Biochemist: The site includes the target's very last residue, a valine with a free carboxylate. The target is a phage gp6-like head-tail connector protein: MITLTDIKQHLRLDLNPDSETDPELQRMLDAAMDHVSQYLNRPVPWTDESSSEDVFPASVQAAVLLIVGDLYENREGATNGSVITANPTVERLLHMYRVGLGV

The starting antibody Fv, numbered sequentially along each chain, is: VH: QVQLQQSGAELVKPGASVKISCKASGVTYNRYFMNWVKQRPGKGLEWIGQIYPKSGSTNYNGKFKGKATLTADKSSSTAYMQLSSLSSEDSAVYFCARKFFLKPKEYKVYWGQGTSVTVSS VL: DIQMTQTTSSLSASLGDRVTISCRASQDIDKLLNWYQQKPDGTVKLLIYYADTLESGVPSRFSGSGSGTDYSLTISNLEQEDIATYFCQQNFSYPPTFGGGTKLEIK

The predicted pose of the binder on its target:
């Protein structure tokens, strides 16, 4: 699981709790996780259901952090929502885990 | 071992509603999508939609918007589909189905046994 | 919606035969295609996903092939238990859609 500490390290921010910015970072994380889940057509993280282990591959985690970084860099330039810019690196990190829609 | 057990056959009148259940058993799973599929005799298979039981989020085939409503009760591991304003076109067998994920990229698909809905006057 | 066409609606073959079932998509679906088996009792199961990957536990006499718009399922060494209707399904774009099915009977 990605934590606010992981995000702060990725963005090179102060690791101390900040009651004003931490909720905003959490919303960025939630948005990034949802976007990755929609792109992969699966819950993220997902479960290896034979072993009950969570599956959150390093490449998928890296993609989430890149999306959070993009949201963070554009936080003051965005008007009323997130504009997630197409990023070939993000898509390349995710492509191998994408499944077909539905069943 | 995963098993999807659907509720029993329904005989209903036009204009009524029916609610079909699909109970998952075998392991506690909260990170999967439950799908619903319609099969009419001679018409093949149609995907109705899916629900993510953990969040309640749904995605519908536009053809079934307003007809089908998907819900879930994560505490009982049961997904539901309600069909409203029933007509003869709704007479069909209805399946629930889900992907069962394996590491890192493989999966199986499990189907319920099907629930027959017959709409007759 | 992407239309999936199985032009052969029924097929008869003998035990031990090799049969091929065709499926054509109305556009390129990038191998995002599944094959399902429905037994006469109504039971449905996945055989093949991503055009050519067998689900675990499916006998190796089943195989899938194809790309772009043209796909096929091949059953070698046909057995009595293979009596079923076979459906292809694209899962490239919403809504996922199914072919009309090919009913396989043993002579």
């Amino acid at each position: 699981m990605i934590t606010l500490t992981d995000i702060k390290q990725h963005l090179r921010l102060d690791l101390n709790p900040d009651s004003e910015t931490d909720p905003e970072l959490q919303r960025m994380l939630d948005a990034a996780m949802d976007h990755v889940s929609q792109y992969l057509n699966r819950p993220v993280p997902w479960t290896d259901e034979s072993s009950s282990e969570d599956v959150f591959p390093a490449s998928v985690q890296a993609a989430v952090l890149l999306i959070v970084g993009d949201l963070y860099e554009n936080r003051e330039g965005a008007t009323n929502g997130s504009v997630i810019t197409a990023n070939p690196t993000v898509e390349r990190l995710l492509h191998m885990y994408r499944v077909g829609l539905g069943v | 071992q995963v098993q999807l057990q659907q509720s029993g056959a329904e005989l209903v009148k036009p204009g009524a509603s029916v609610k079909i259940s699909c109970k998952a058993s075998g392991v506690t799973y909260n990170r999967y999508f439950m799908n619903w599929v319609k099969q009419r005799p001679g018409k093949g298979l149609e995907w109705i939609g899916q629900i993510y039981p953990k969040s309640g989020s749904t995605n519908y085939n536009g053809k079934f918007k307003g007809k089908a409503t998907l819900t879930a009760d994560k505490s009982s591991s049961t997904a539901y589909m309600q069909l409203s304003s029933l007509s003869s076109e709704d007479s069909a067998v209805y399946f629930c189905a889900r992907k069962f994920f394996l590491k890192p990229k493989e999966y199986k698909v499990y189907w319920g046994q099907g629930t027959s809905v017959t709409v007759s006057s | 919606d992407i239309q999936m066409t199985q032009t052969t609606s029924s097929l008869s073959a003998s035990l031990g035969d090799r049969v091929t079932i065709s499926c054509r998509a109305s556009q390129d679906i990038d191998k995002l295609l599944n094959w399902y088996q429905q037994k006469p009792d109504g039971t449905v199961k996945l055989l093949i996903y991503y055009a050519d990957t067998l689900e675990s536990g499916v006998p190796s006499r089943f195989s899938g092939s194809g790309s772009g718009t043209d796909y096929s399922l091949t059953i070698s060494n046909l057995e009595q238990e293979d009596i079923a209707t076979y459906f292809c399904q694209q899962n490239f774009s919403y809504p996922p859609t199914f072919g009309g099915g090919t009913k396989l009977e043993i002579k």

Structural biologist: That valine, V103, sits between VH and VL, while VH also covers the target's stretch from N41 to D54. All structures and binding changes here are computed from a model's assessment of each interface, not measured. We compare each variant with the reference, the best design so far.

Biochemist: Take VH Y52->G + VH L102->N + VL L32->T. Y52 packs on target P43, L102 grazes target D48 and S50, and L32 grazes target G100. Does the variant gain or lose affinity?

Structural biologist: It is predicted to lose a great deal, and has no reliable pose. Removing the ring against P43 may matter, but the swaps can't be separated.

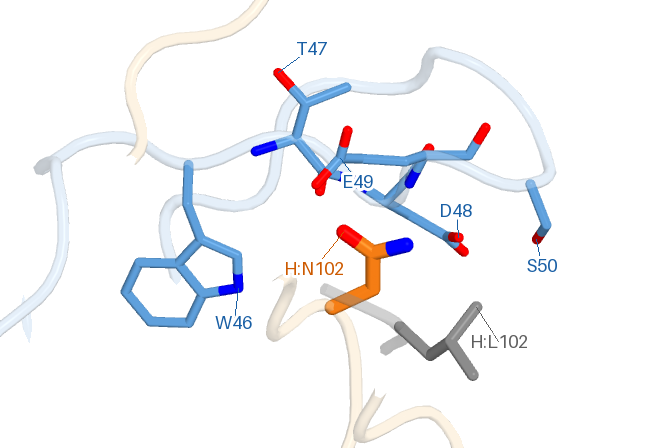
VH L102->N laid onto the reference pose near target W46 to S50, with the old side chain gray, the new one orange and target residues blue. Each close-up shows one of several predicted models, with close polar atoms joined by dashes; a bond that most other predictions lack is treated as absent in the text.

Biochemist: VH N35 lies against target G102 and V103. Would N35->I be a gain or a loss?

Structural biologist: A large predicted loss, with no trustworthy placement. A branched, nonpolar side chain may crowd the target's tail or remove polarity needed near its carboxylate.

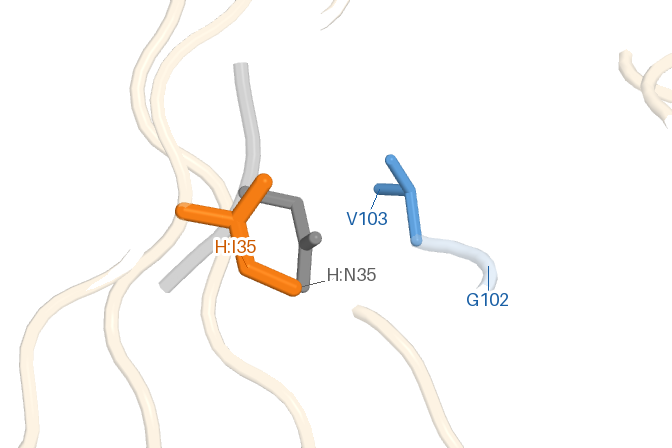
VH N35->I beside target G102 and V103.

Biochemist: VH Y32, in CDR-H1, only brushes target P43. Does Y32->M undermine the reference?

Structural biologist: Yes, in the prediction, and the pose becomes uncertain. So light a contact hardly explains that; perhaps the ring supports the loop.

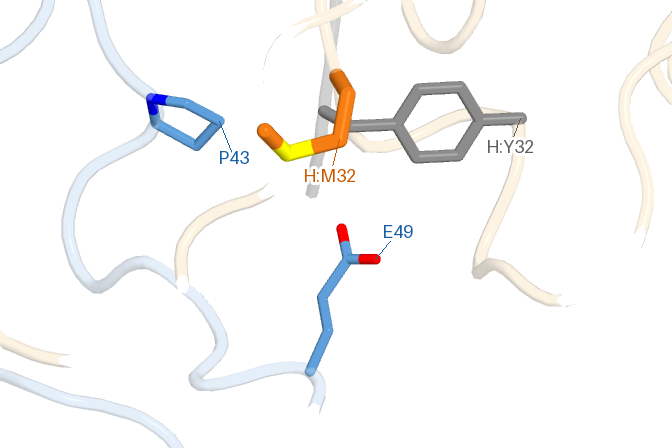
VH Y32->M near target P43 and E49.

Biochemist: Is VH Y32->L + VH R98->H + VL Q89->V a stronger binder? Besides that same tyrosine, it replaces R98's salt bridge to target E49 and Q89's faint contact with target L101 and V103.

Structural biologist: No, it is modelled as weaker, without a dependable pose. Histidine is shorter and mostly neutral, a poor substitute in a salt bridge, though any of the swaps could contribute.

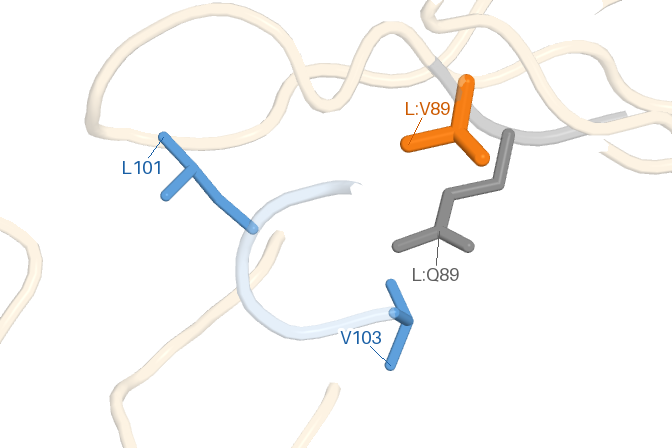
VL Q89->V near target L101 and V103.

Biochemist: VH F100, in CDR-H3, rests on target E49. Would you expect F100->V to help engagement?

Structural biologist: No, it is expected to hinder it, and no clear pose emerges. Valine probably can't replace the ring's broad surface.

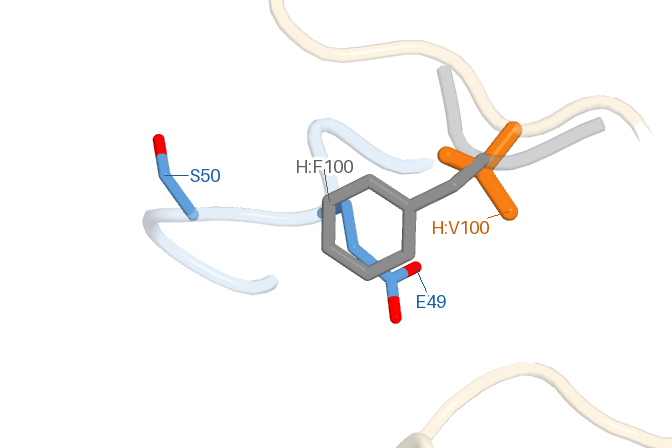
VH F100->V beside target E49 and S50.

Biochemist: VH P104 lightly touches target R42, W46 and Y97. Does P104->D improve affinity?

Structural biologist: Yes, predicted affinity improves, and this becomes the reference. D104's backbone hydrogen-bonds to target R42. VH Y29 picks up target S52 and VH F100 reaches target S50, while VH K103 leaves target D48. Removing proline frees a backbone NH and loosens the loop, which may matter more than the charge.

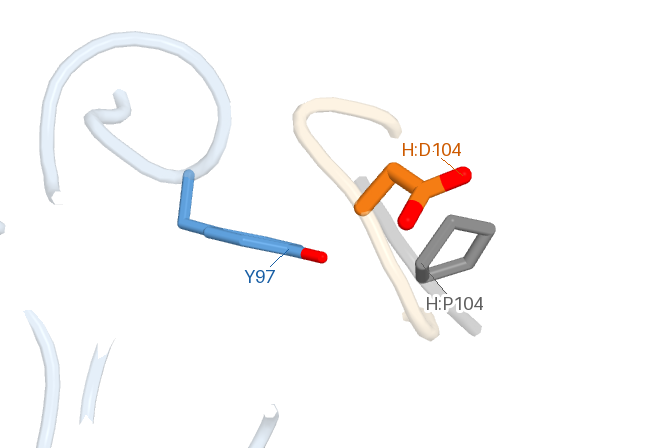
VH P104->D beside target Y97.

Biochemist: VH R31 packs on target P43, hydrogen-bonds to T47 and the P45 backbone, and forms a salt bridge with D54. Does R31->G gain or lose affinity?

Structural biologist: It loses predicted affinity. Glycine keeps just a trace of the P43 contact, and although VH K103 returns to target D48, that apparently can't replace the polar network.

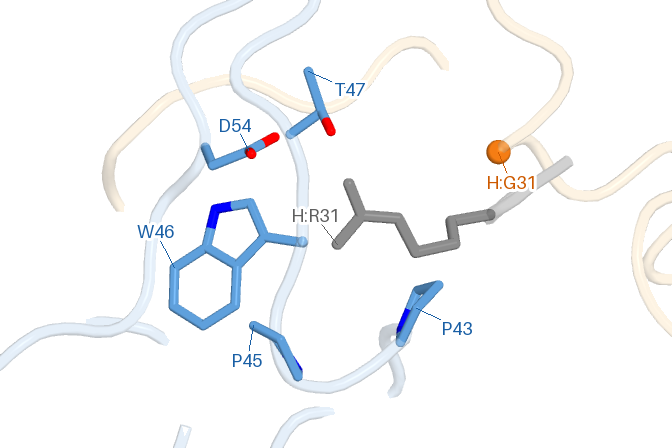
VH R31->G near target P43, P45, T47 and D54.

Biochemist: Consider VH Y29->L + VL Y50->E + VL P96->A. Y29 lies on target T47 and S52, hydrogen-bonding to the latter; Y50 bonds to the backbone of target R98; P96 skims target L101 and G102. Gain or loss?

Structural biologist: Neither, by prediction, so the reference stays. L29 and E50 make no lasting contact, and A96 skims L101. VH F33 gains target N41 as VH F100 loses target S50. The tyrosines' bonds seem dispensable, unless the swaps offset each other.

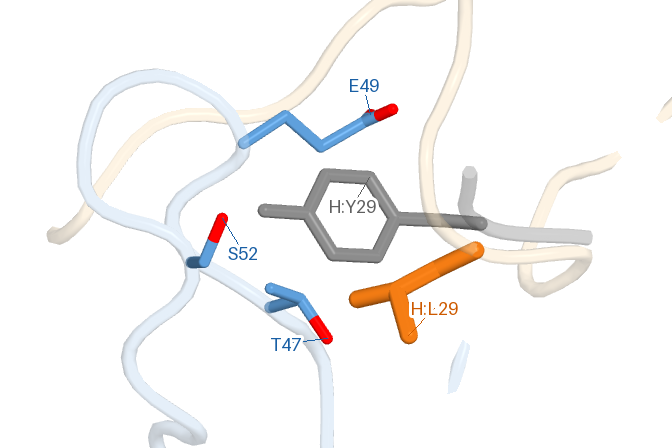
VH Y29->L near target T47, E49 and S52.

Biochemist: Does VH R31->M, at the arginine that reaches target T47 and D54, undermine the reference?

Structural biologist: Yes, computed binding falls. Methionine merely grazes target P43, and neighbouring contacts reshuffle. Together with the glycine result, this suggests that the position needs arginine's charged, hydrogen-bonding tip as well as its length.

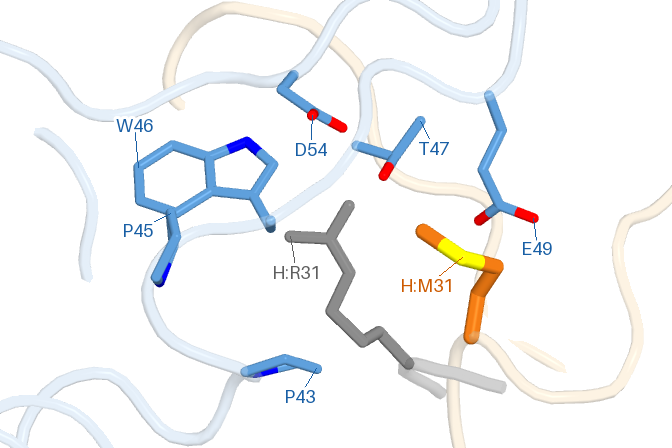
VH R31->M near target P43, P45, T47 and D54.

Biochemist: Is VH R98->Y + VH L102->S + VH K105->W stronger? R98 pairs with target E49, L102's backbone bonds to target R42 and W46, and K105 lies on target M96 and Y97.

Structural biologist: No, it is predicted to be far weaker, with no credible pose. Losing the charge opposite E49 is one plausible cause, and tryptophan's bulk is another.

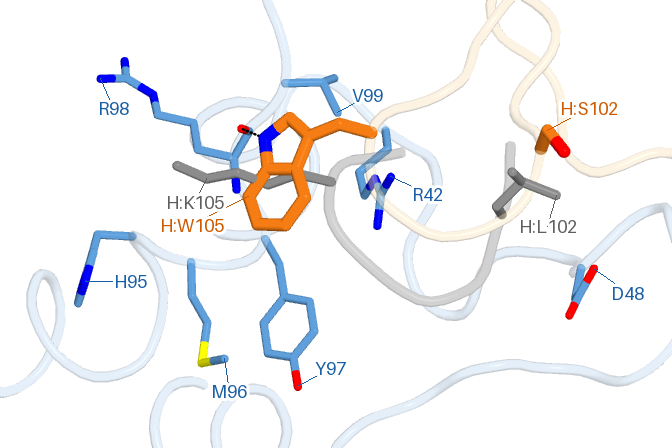
VH K105->W + VH L102->S near target R42, D48, M96 and Y97.

Biochemist: VL S93, in CDR-L3, just reaches target L101. Should S93->W help engagement?

Structural biologist: No, modelled engagement seems unaffected, and the swap isn't kept. Tryptophan touches L101 no more firmly, though VH R31 adds packing on target P45. The ring probably finds little to cover.

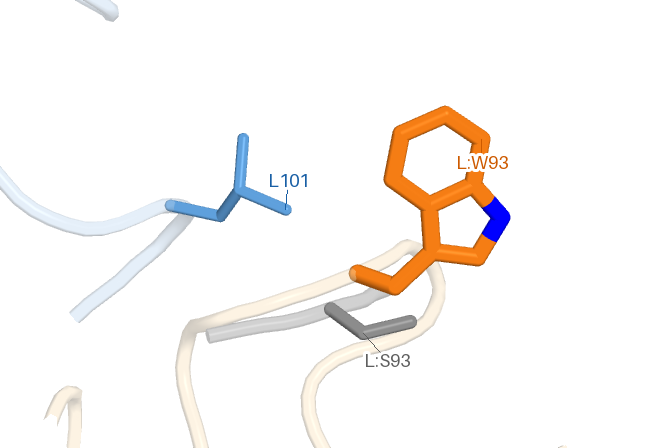
VL S93->W near target L101.

Biochemist: VH K103 hydrogen-bonds to target W46 through its backbone. Does K103->G improve affinity?

Structural biologist: Yes, the computed affinity improves, making this the reference. The bond survives, and VH F101 now packs on W46. VH R31 shifts its packing from target P43 to P45 and D54, while VH Y29 releases target S52. Glycine's flexibility may let CDR-H3 settle closer.

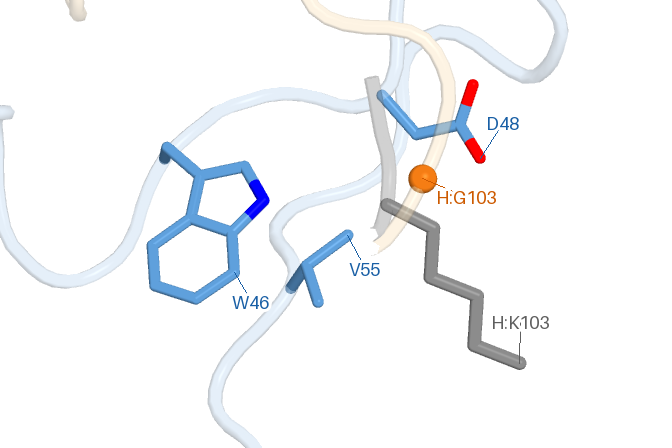
VH K103->G near target W46, D48 and V55.

Biochemist: In this reference, VH F100 still rests on target E49. Is F100->V a gain or a loss of affinity here?

Structural biologist: A predicted loss. Valine still packs on E49, joined by VH L102, but VH R98 loses its salt bridge there, and VH K99 slips from target V99 to V103. The ring may hold the surrounding loop in register.

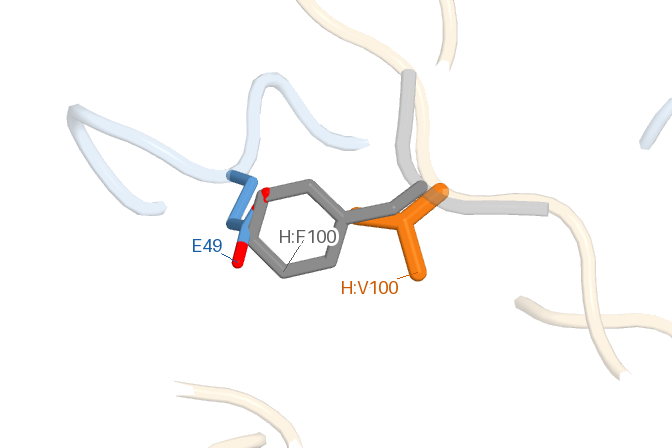
VH F100->V beside target E49.

Biochemist: What about VH R98->S + VH G103->D + VH K105->N? Those residues supply the salt bridge to target E49, the backbone bond to target W46, and packing on target M96 and Y97. Gain or loss?

Structural biologist: A heavy loss in the model, which can't place the variant with confidence. Removing positive charges and adding an acid near target D48 and E49 looks unfavorable, but no single swap can be blamed.

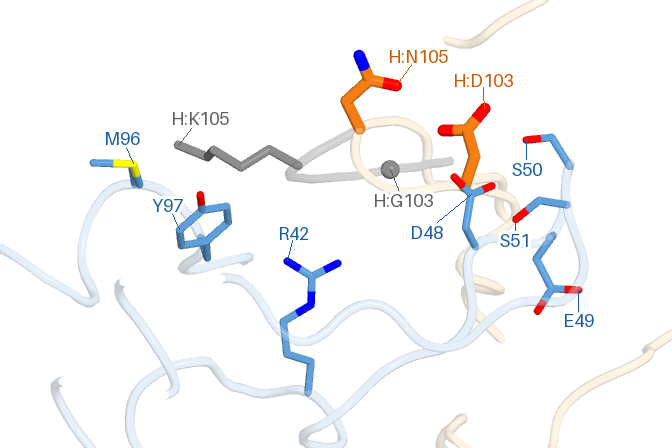
VH K105->N + VH G103->D laid onto the reference pose near target D48, E49, M96 and Y97.

Biochemist: In VL L32->Y + VL Q89->K + VL F92->E, the old residues graze target G100, V103 and L101, respectively. Does that undermine the reference?

Structural biologist: No, it is predicted to build on it, and all three swaps carry forward. Y32 packs on target V99 and G100, K89 hydrogen-bonds to the V103 backbone, and E92 stays marginal. VH R31 gains packing on target W46 as VH G103 loses its bond there. Lysine should suit the terminal carboxylate and tyrosine offers more surface, but neither is tested alone.

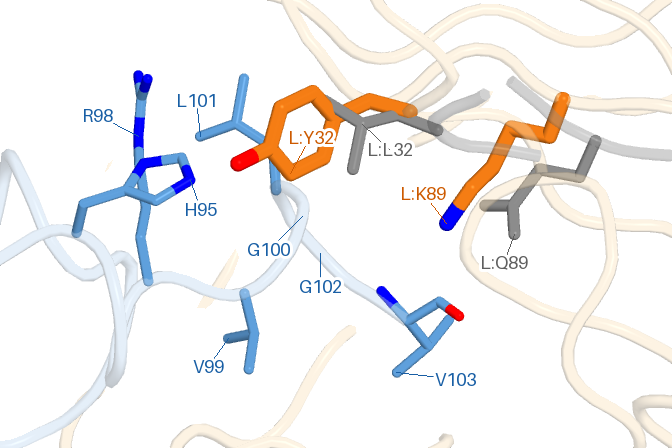
VL L32->Y + VL Q89->K along target V99 to V103.

Biochemist: VL I29, in CDR-L1, has no persistent contact with the target. Is the I29->V variant stronger?

Structural biologist: No, it is modelled as equivalent, so the reference holds. Valine makes no contact either, and such a conservative swap probably leaves the loop intact.

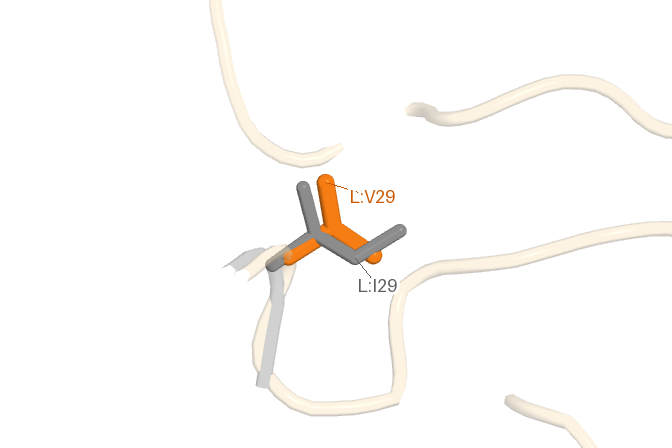
VL I29->V, with no target residue close enough to be drawn.

Biochemist: Would VH S57->L + VH K105->F + VL S93->E help engagement? S57 stays clear of the target, K105 packs on target M96 and Y97, and S93 brushes target L101.

Structural biologist: No, it is expected to hinder it, so the swaps are dropped. The new residues keep the same contacts, and VH G103 even gains backbone bonds to target W46 and D48. The contacts don't explain the decline.

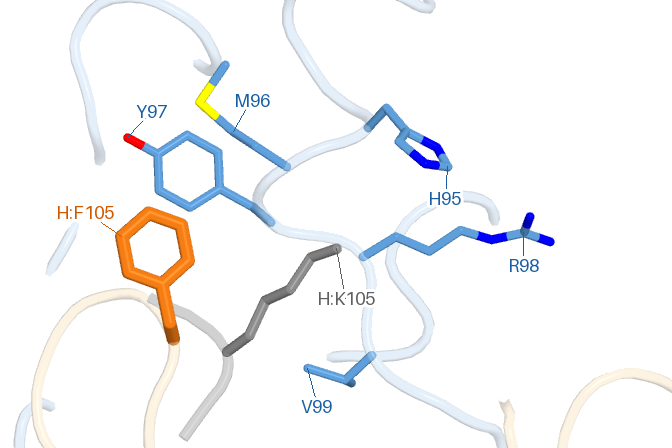
VH K105->F beside target M96 and Y97.

Biochemist: Which design comes out best overall?

Structural biologist: The one carrying VH K103->G + VH P104->D + VL L32->Y + VL Q89->K + VL F92->E: VH: QVQLQQSGAELVKPGASVKISCKASGVTYNRYFMNWVKQRPGKGLEWIGQIYPKSGSTNYNGKFKGKATLTADKSSSTAYMQLSSLSSEDSAVYFCARKFFLGDKEYKVYWGQGTSVTVSS VL: DIQMTQTTSSLSASLGDRVTISCRASQDIDKYLNWYQQKPDGTVKLLIYYADTLESGVPSRFSGSGSGTDYSLTISNLEQEDIATYFCKQNESYPPTFGGGTKLEIK

It is predicted to bind far better than the start, though confidence in its interface is only moderate.

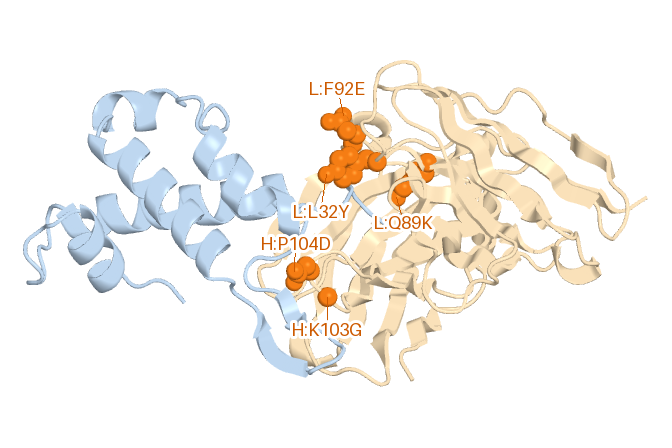
The final complex, with the target pale blue, the binder pale orange and the changed side chains as orange spheres.

Biochemist: So what does this target want from a binder?

Structural biologist: The predictions favor positive charge facing its acids: VH R31 at target D54 and, on evidence from combined swaps, VH R98 at target E49. They favor rings at VH Y32 and F100, and a CDR-H3 with glycine at 103 and aspartate in place of proline at 104. VH F33, Y52 and F101 cover target N41 to W46, although none is tested alone.

The target's tail, V99 to V103, is held by polar groups from VH N35 and K99 and VL N34, Y36, K89 and N91, with VL Y32 packing alongside. VL I29 and S93 appear to offer little.

The predictions argue against stripping VH R31 of its charge, shrinking VH F100, making VH Y32 aliphatic, or putting a branched hydrophobe at VH N35. Every combination replacing VH R98 or K105 also fares worse, so both are safer left alone.